# Editing a minibinder against a Kocuria rosea terminase

The target was a terminase from Kocuria rosea, possibly a single domain of the protein. Its binding site was a largely helical surface with adjoining loops, mixing hydrophobic and charged side chains.

Target sequence: MPELKDAAQETAHEKRRAPRGLGDDGRKLWSSIVKDFELTESEAVILEEAARCRDRIKQLRTVVDAEGVTVMSPQGVKAHPALVEERNQRKLVGQLLASMRLPDLEDEQGTNSRGFYRPRAV

Starting binder, 71 residues: SDDEEFERLVEEVDEDYRRLRERAAALAAAGDGDTAAIAQQMFEPYEDYRDGRNLYRMKLIIKLIEIVLDL

Backbone model:
Amino acid sequence: MPELKDAAQETAHEKRRAPRGLGDDGRKLWSSIVKDFELTESEAVILEEAARCRDRIKQLRTVVDAEGVTVMSPQGVKAHPALVEERNQRKLVGQLLASMRLPDLEDEQGTNSRGFYRPRAV
Amino acid sequence: SDDEEFERLVEEVDEDYRRLRERAAALAAAGDGDTAAIAQQMFEPYEDYRDGRNLYRMKLIIKLIEIVLDL
Repeated sequence: MPELKDAAQETAHEKRRAPRGLGDDGRKLWSSIVKDFELTESEAVILEEAARCRDRIKQLRTVVDAEGVTVMSPQGVKAHPALVEERNQRKLVGQLLASMRLPDLEDEQGTNSRGFYRPRAV
Repeated sequence: SDDEEFERLVEEVDEDYRRLRERAAALAAAGDGDTAAIAQQMFEPYEDYRDGRNLYRMKLIIKLIEIVLDL
């Protein structure tokens, strides 16, 4: 967030390191979120998967660019399998990111927010 | 005051949210219902955080919606 008036969000925080093995597109997605947000462990796991899907999308696009969007099969012209998988991977990225909107599975409803429990007297 | 500044920041984020809802509706009308549906999954969580005045989570969800709509 480049806003100078948002000083509380400008305080330096230790940015999570990018997972090993990300390519350019995966690192771009990762960085676009972690530069401004401190993620929980569950959110970071989800973001890593989305970032790896972004790199896979690029690999699939490279195949389609080289081979075209269709192939000939015994059943006639059909969509290239890499094109079909690219679409599936784009949907998976969206679904993964949408799942990050949850704070934590055990804390989604604010359970144990006071850090105190009631003994089972009854 | 700090309270006025905070509410101004919340309203700025809520303006972005409104624009993103319009983008999602436009995508659905243009035939990209899958993308719109994925973005729509984040609307209720966003509104819950807005009701709770959790500006940090509101901003995170706005970022996620933006990314989804650009896929």

The binder met the site with its second and third helices and its C-terminal residue. All structures, and all judgments of whether an edit helped binding, were computed rather than measured. Each step edited the best design so far, called the template, and was compared with it.

## Step 1: D34E

The D34E variant was predicted to associate with the target more readily than the starting binder. In helix 2, D34 had formed a salt bridge with target K91. Glutamate kept the bridge and also lay against the lysine as the binder shifted, suggesting that its extra methylene gave useful reach. The variant became the template.

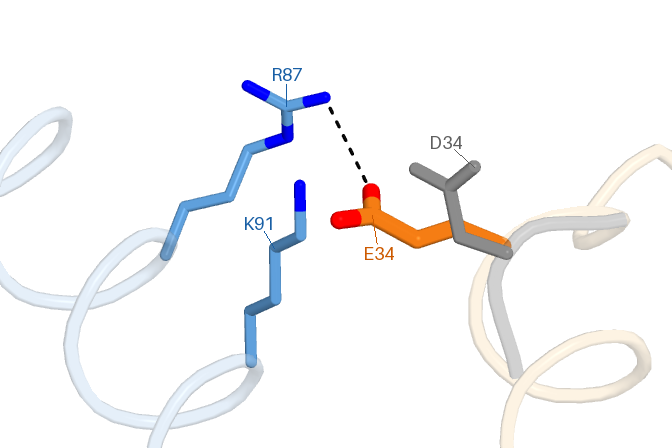
D34E near target R87 and K91, with the old side chain gray, the new one orange and target residues blue. These views use one predicted model apiece and draw its polar contacts as dashes; the text counts only contacts that most of the models share.

## Step 2: M42L, G52Q and I61M

Introducing M42L, G52Q and I61M raised the predicted affinity. In helix 2, leucine 42 rested on target L97 and A98, a more hydrophobic pairing than the methionine's A98 and R101. Position 52 had no lasting target contact before or after, and M61 in helix 3 gave up the isoleucine's contact with R101.

The binder resettled: its E34 reached target R87, I38 reached R90, and Y49 hydrogen-bonded to the R101 backbone, while Q41, K63 and V68 lost contacts. No edit could be credited alone, and all three entered the template.

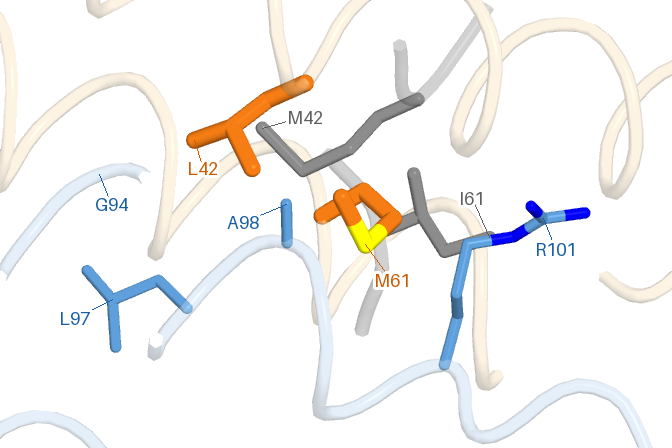
M42L and I61M with target G94, L97, A98 and R101.

## Step 3: D48L, L60F and L64I

For D48L, L60F and L64I together, predicted binding was lower. Leucine 48 in helix 2 could not keep the aspartate's salt bridge with target R101. In helix 3, F60 retained target F37 but exchanged I33 for M100, and I64 retained L97 but lost I33 and M100. Either the missing charge pair or the looser packing could have contributed.

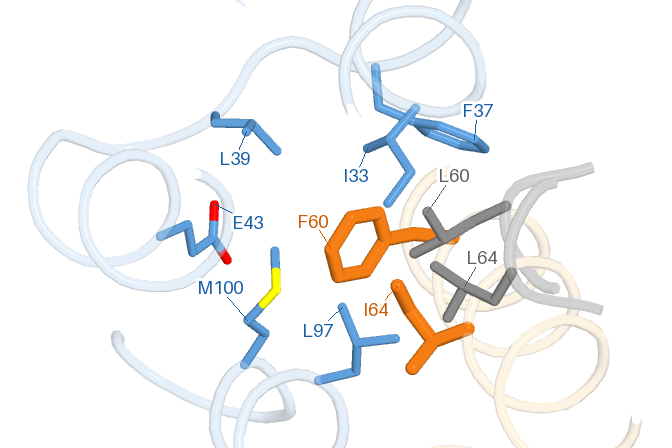
L60F and L64I with target I33, F37, L39, E43, L97 and M100.

## Step 4: L60V

L60V appeared to compromise predicted binding severely. Leucine had spanned target I33 and F37, whereas the shorter valine reached only F37 and the binder moved. Hydrophobicity alone was evidently insufficient here.

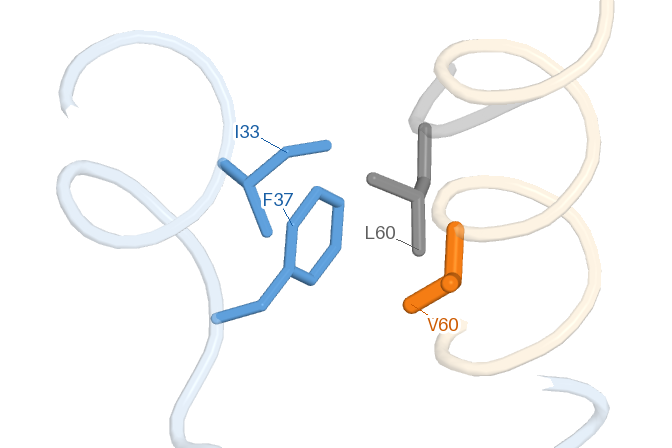
L60V with target I33 and F37.

## Step 5: L71V

The L71V variant was predicted to associate far less readily than the template. The binder's terminal leucine had nestled against target R54, R90 and V93, with a hydrogen bond from its backbone to R61. Valine held none of these, and helix 2 lost contacts with R87, R90 and R101 as the binder repositioned. The leucine probably anchored this end of the interface.

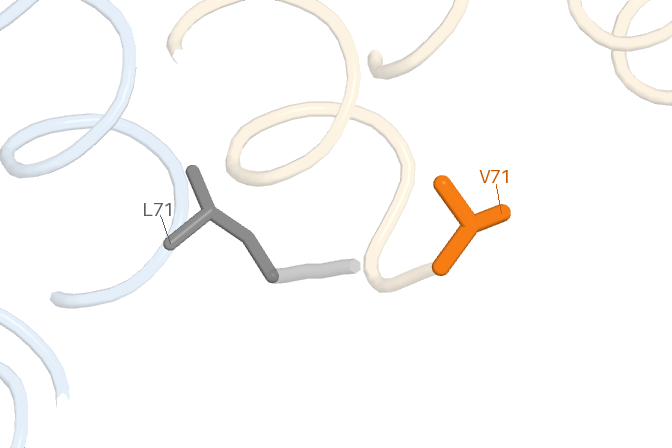
L71V, with the old binder laid onto the new pose and no target residue close enough to draw.

## Step 6: T35M, P45I and L71F

Introducing T35M, P45I and L71F sharply lowered the predicted affinity. In helix 2, M35 lacked the threonine hydroxyl that had hydrogen-bonded to target R90, while I45 added A98 to the proline's contact with R101. F71 added target I57 but lost the bond to R61. Binder Y49 also lost its bond to R101, so added nonpolar contact may have failed to repay the lost hydrogen bonds.

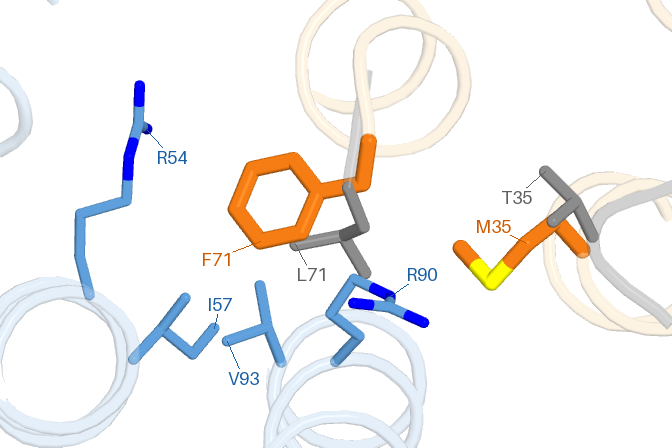
L71F and T35M with target R54, I57, R90 and V93, the old binder laid onto the new pose.

## Step 7: D32E, Y49L and L71F

With D32E, Y49L and L71F, modelled binding was lower. Binder loop residue 32 lost a marginal contact with target R90. L49, lacking a hydroxyl, could not hydrogen-bond to the R101 backbone, and F71 kept R54 and V93 but not R90 or R61. The salt bridge from binder E34 to R87 also disappeared. L71F had again accompanied a decline, but was never tested alone.

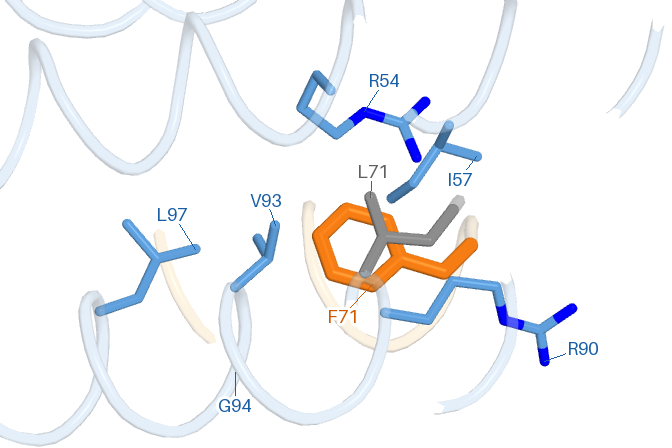
L71F with target R54, I57, R90, V93, G94 and L97.

## Step 8: K59G, L60F and I67M

K59G, L60F and I67M, all in helix 3, appeared to weaken predicted binding greatly. Glycine removed the side chain that had lain against target F37, and may have destabilized the helix. F60 gained L39 and M100 but lost I33, as did binder K63 and L64 in the shifted complex. M67 kept the isoleucine's partners, L29, I33 and L97.

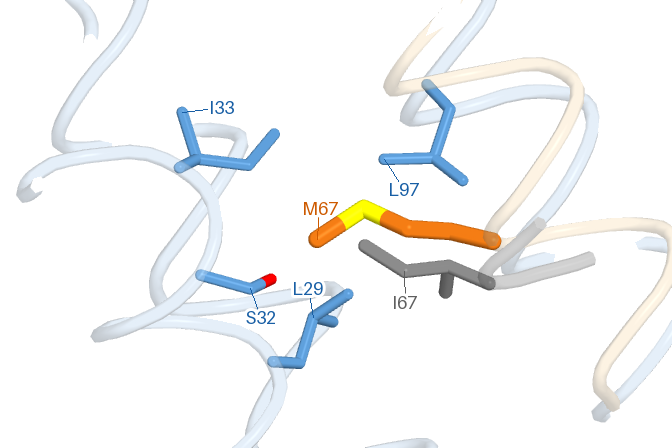
I67M with target L29, S32, I33 and L97.

## Step 9: I38W

The I38W variant was expected to bind far less readily. Tryptophan met the same target residues as the helix 2 isoleucine, R90, K91 and G94, but the binder shifted and lost contacts through E34, Y49 and L64. The large ring probably fitted poorly where the helices approached closely over G94.

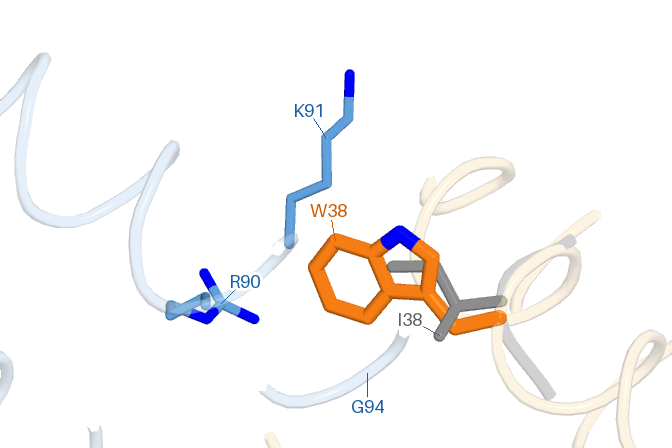
I38W with target R90, K91 and G94, the old binder laid onto the new pose.

## Step 10: Y56W

Introducing Y56W greatly reduced the predicted affinity. The helix 3 tyrosine had leaned on target F37 and hydrogen-bonded to the E38 backbone. Tryptophan touched both residues but made no such bond, suggesting that the hydroxyl mattered more than ring size. Binder I67 also lost contact with target L97.

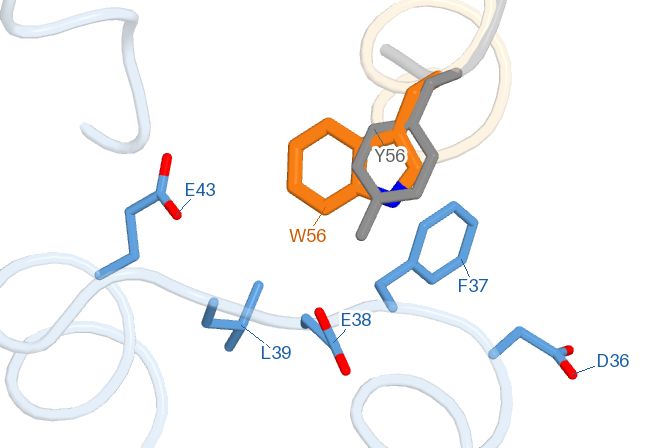
Y56W with target D36, F37, E38, L39 and E43.

## Step 11: L60Y

For L60Y, computed binding was much lower. Tyrosine kept target F37, reached L39 and hydrogen-bonded to the M100 backbone, yet lost I33, as did binder K63. Every replacement of L60 had given up I33, which suggested that leucine's shape suited this spot better than a shorter or aromatic side chain.

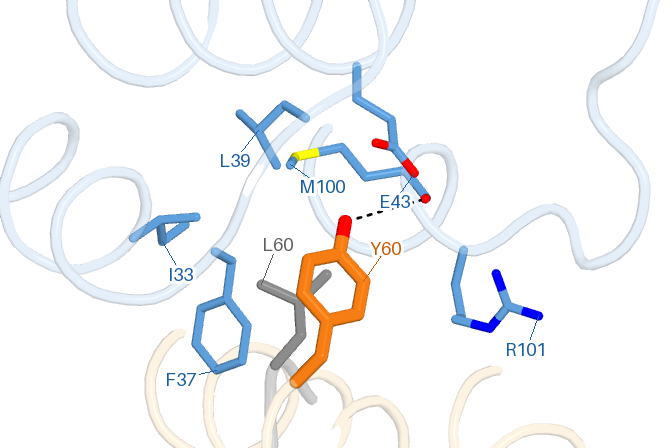
L60Y with target I33, F37, L39, E43, M100 and R101.

## Step 12: D32E, E34Q and Q41H

D32E, E34Q and Q41H appeared strongly detrimental to predicted binding. Neutral Q34 still touched target R87 but could not form the salt bridge. E32 lost its slight contact with R90, and H41 in helix 2 grazed only A98, where glutamine had also grazed G94 and Q95. Binder L71 lost its bond to R61. The missing charge was a plausible cause, though it was not isolated.

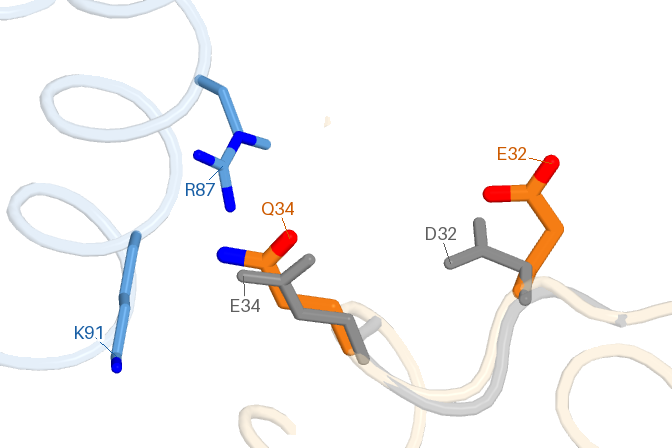
E34Q and D32E with target R87 and K91, the old binder laid onto the new pose.

## Step 13: L42P

The L42P variant was predicted to associate far less readily, and no reliable binding arrangement emerged. Leucine had covered target L97 and A98. Proline, which lacks a backbone amide hydrogen, probably disrupted helix 2, although its contacts could not be assessed.

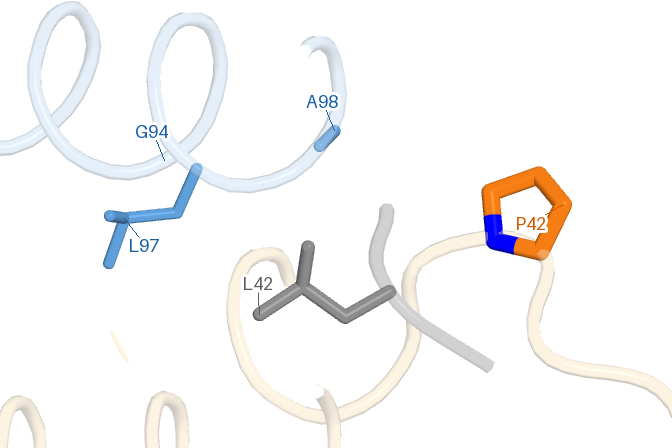
L42P with target G94, L97 and A98, the variant laid onto the earlier design's pose.

## Step 14: P45A

Introducing P45A raised the predicted affinity. Alanine touched target R101 as proline had, but the binder shifted so that Q41 hydrogen-bonded to that arginine and both Q41 and M61 lay against it. Binder E34 lost R87, and I38 lost R90 and K91. A small, helix-favoring residue may have let helix 2 settle better around R101. This variant became the template.

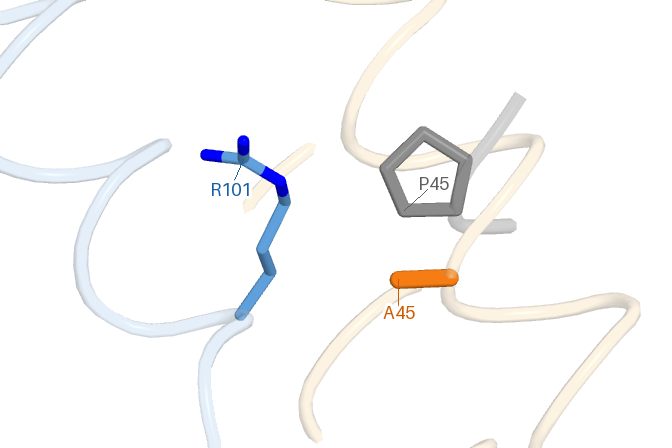
P45A with target R101.

## Step 15: L42Q

For L42Q, predicted binding was much lower. Glutamine kept the leucine's contact with target A98, while binder Q41 now bonded to R101 through its backbone instead of its side chain. Placing a polar amide against a nonpolar surface was probably costly.

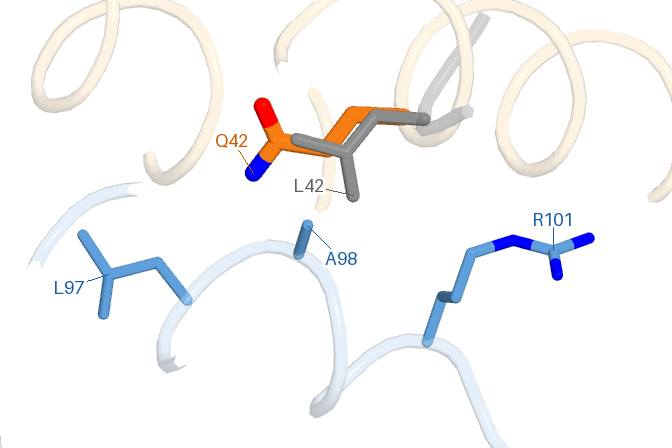
L42Q with target L97, A98 and R101.

## Step 16: V68A

V68A appeared to compromise predicted binding. Valine in helix 3 had pressed against target L97, which alanine scarcely reached, probably leaving that hydrophobic patch less well covered.

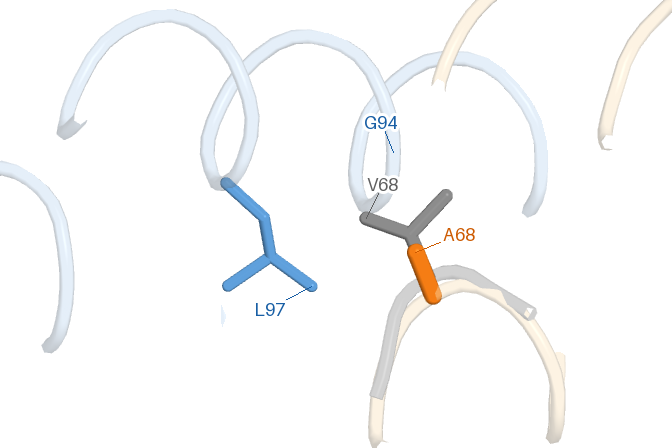
V68A with target G94 and L97.

## Step 17: L9N

The L9N variant was predicted to associate about as readily as the template. Neither side chain at this helix 1 position made lasting contact with the target, consistent with the neutral result. The edit was not carried forward.

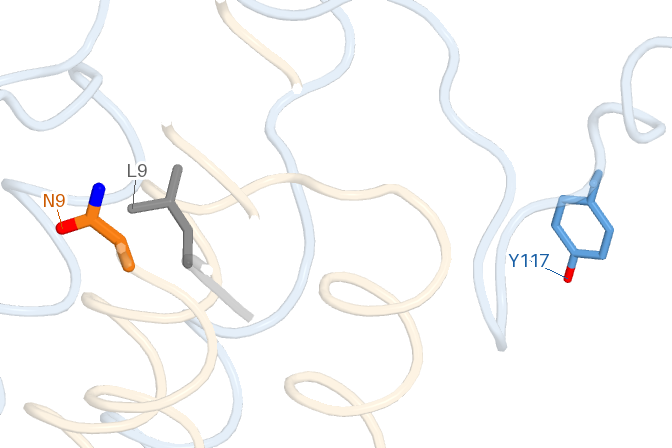
L9N with target Y117.

## Final design

The best design was the template from step 14, carrying D34E, M42L, P45A, G52Q and I61M. It was predicted to bind far better than the starting binder, with a confidently modelled interface.

Final sequence: SDDEEFERLVEEVDEDYRRLRERAAALAAAGDGETAAIAQQLFEAYEDYRDQRNLYRMKLMIKLIEIVLDL

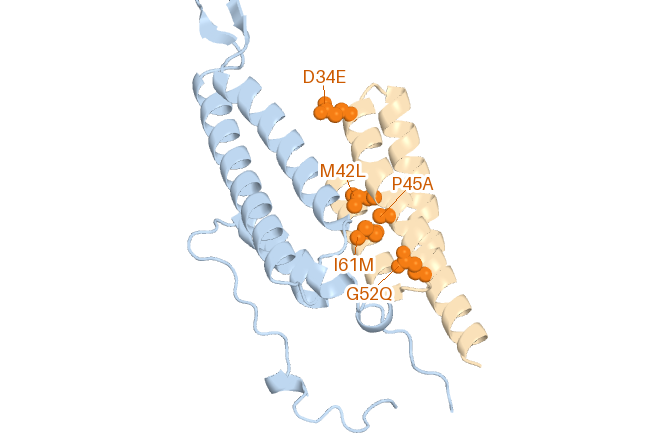
The final complex, with the target pale blue, the binder pale orange and side chains that differ from the start as orange spheres.

## What the target wanted from a binder

The predictions favored well-fitted aliphatic side chains over the target's hydrophobic surface. In helix 3, binder L60 covered target F37, while L64, I67 and V68 converged on L97, and the terminal L71 met R54 and V93. In helix 2, they favored isoleucine at 38 over target G94, leucine at 42 against A98, and alanine rather than proline at 45 beside R101.

Polar groups were favored around this core: glutamate at binder position 34 for target K91 or R87, and tyrosine at 56 for the E38 backbone. The final model also paired binder Q41 and Y49 with target R101, and R57 with E43, though these were not tested individually.

The predictions disfavored shortening binder positions 60, 68 or 71, placing large rings at 38 or 60, replacing Y56 with tryptophan, and putting glutamine or proline at 42. Combinations that removed salt bridges or hydrogen bonds also fared poorly, even when they added nonpolar contact.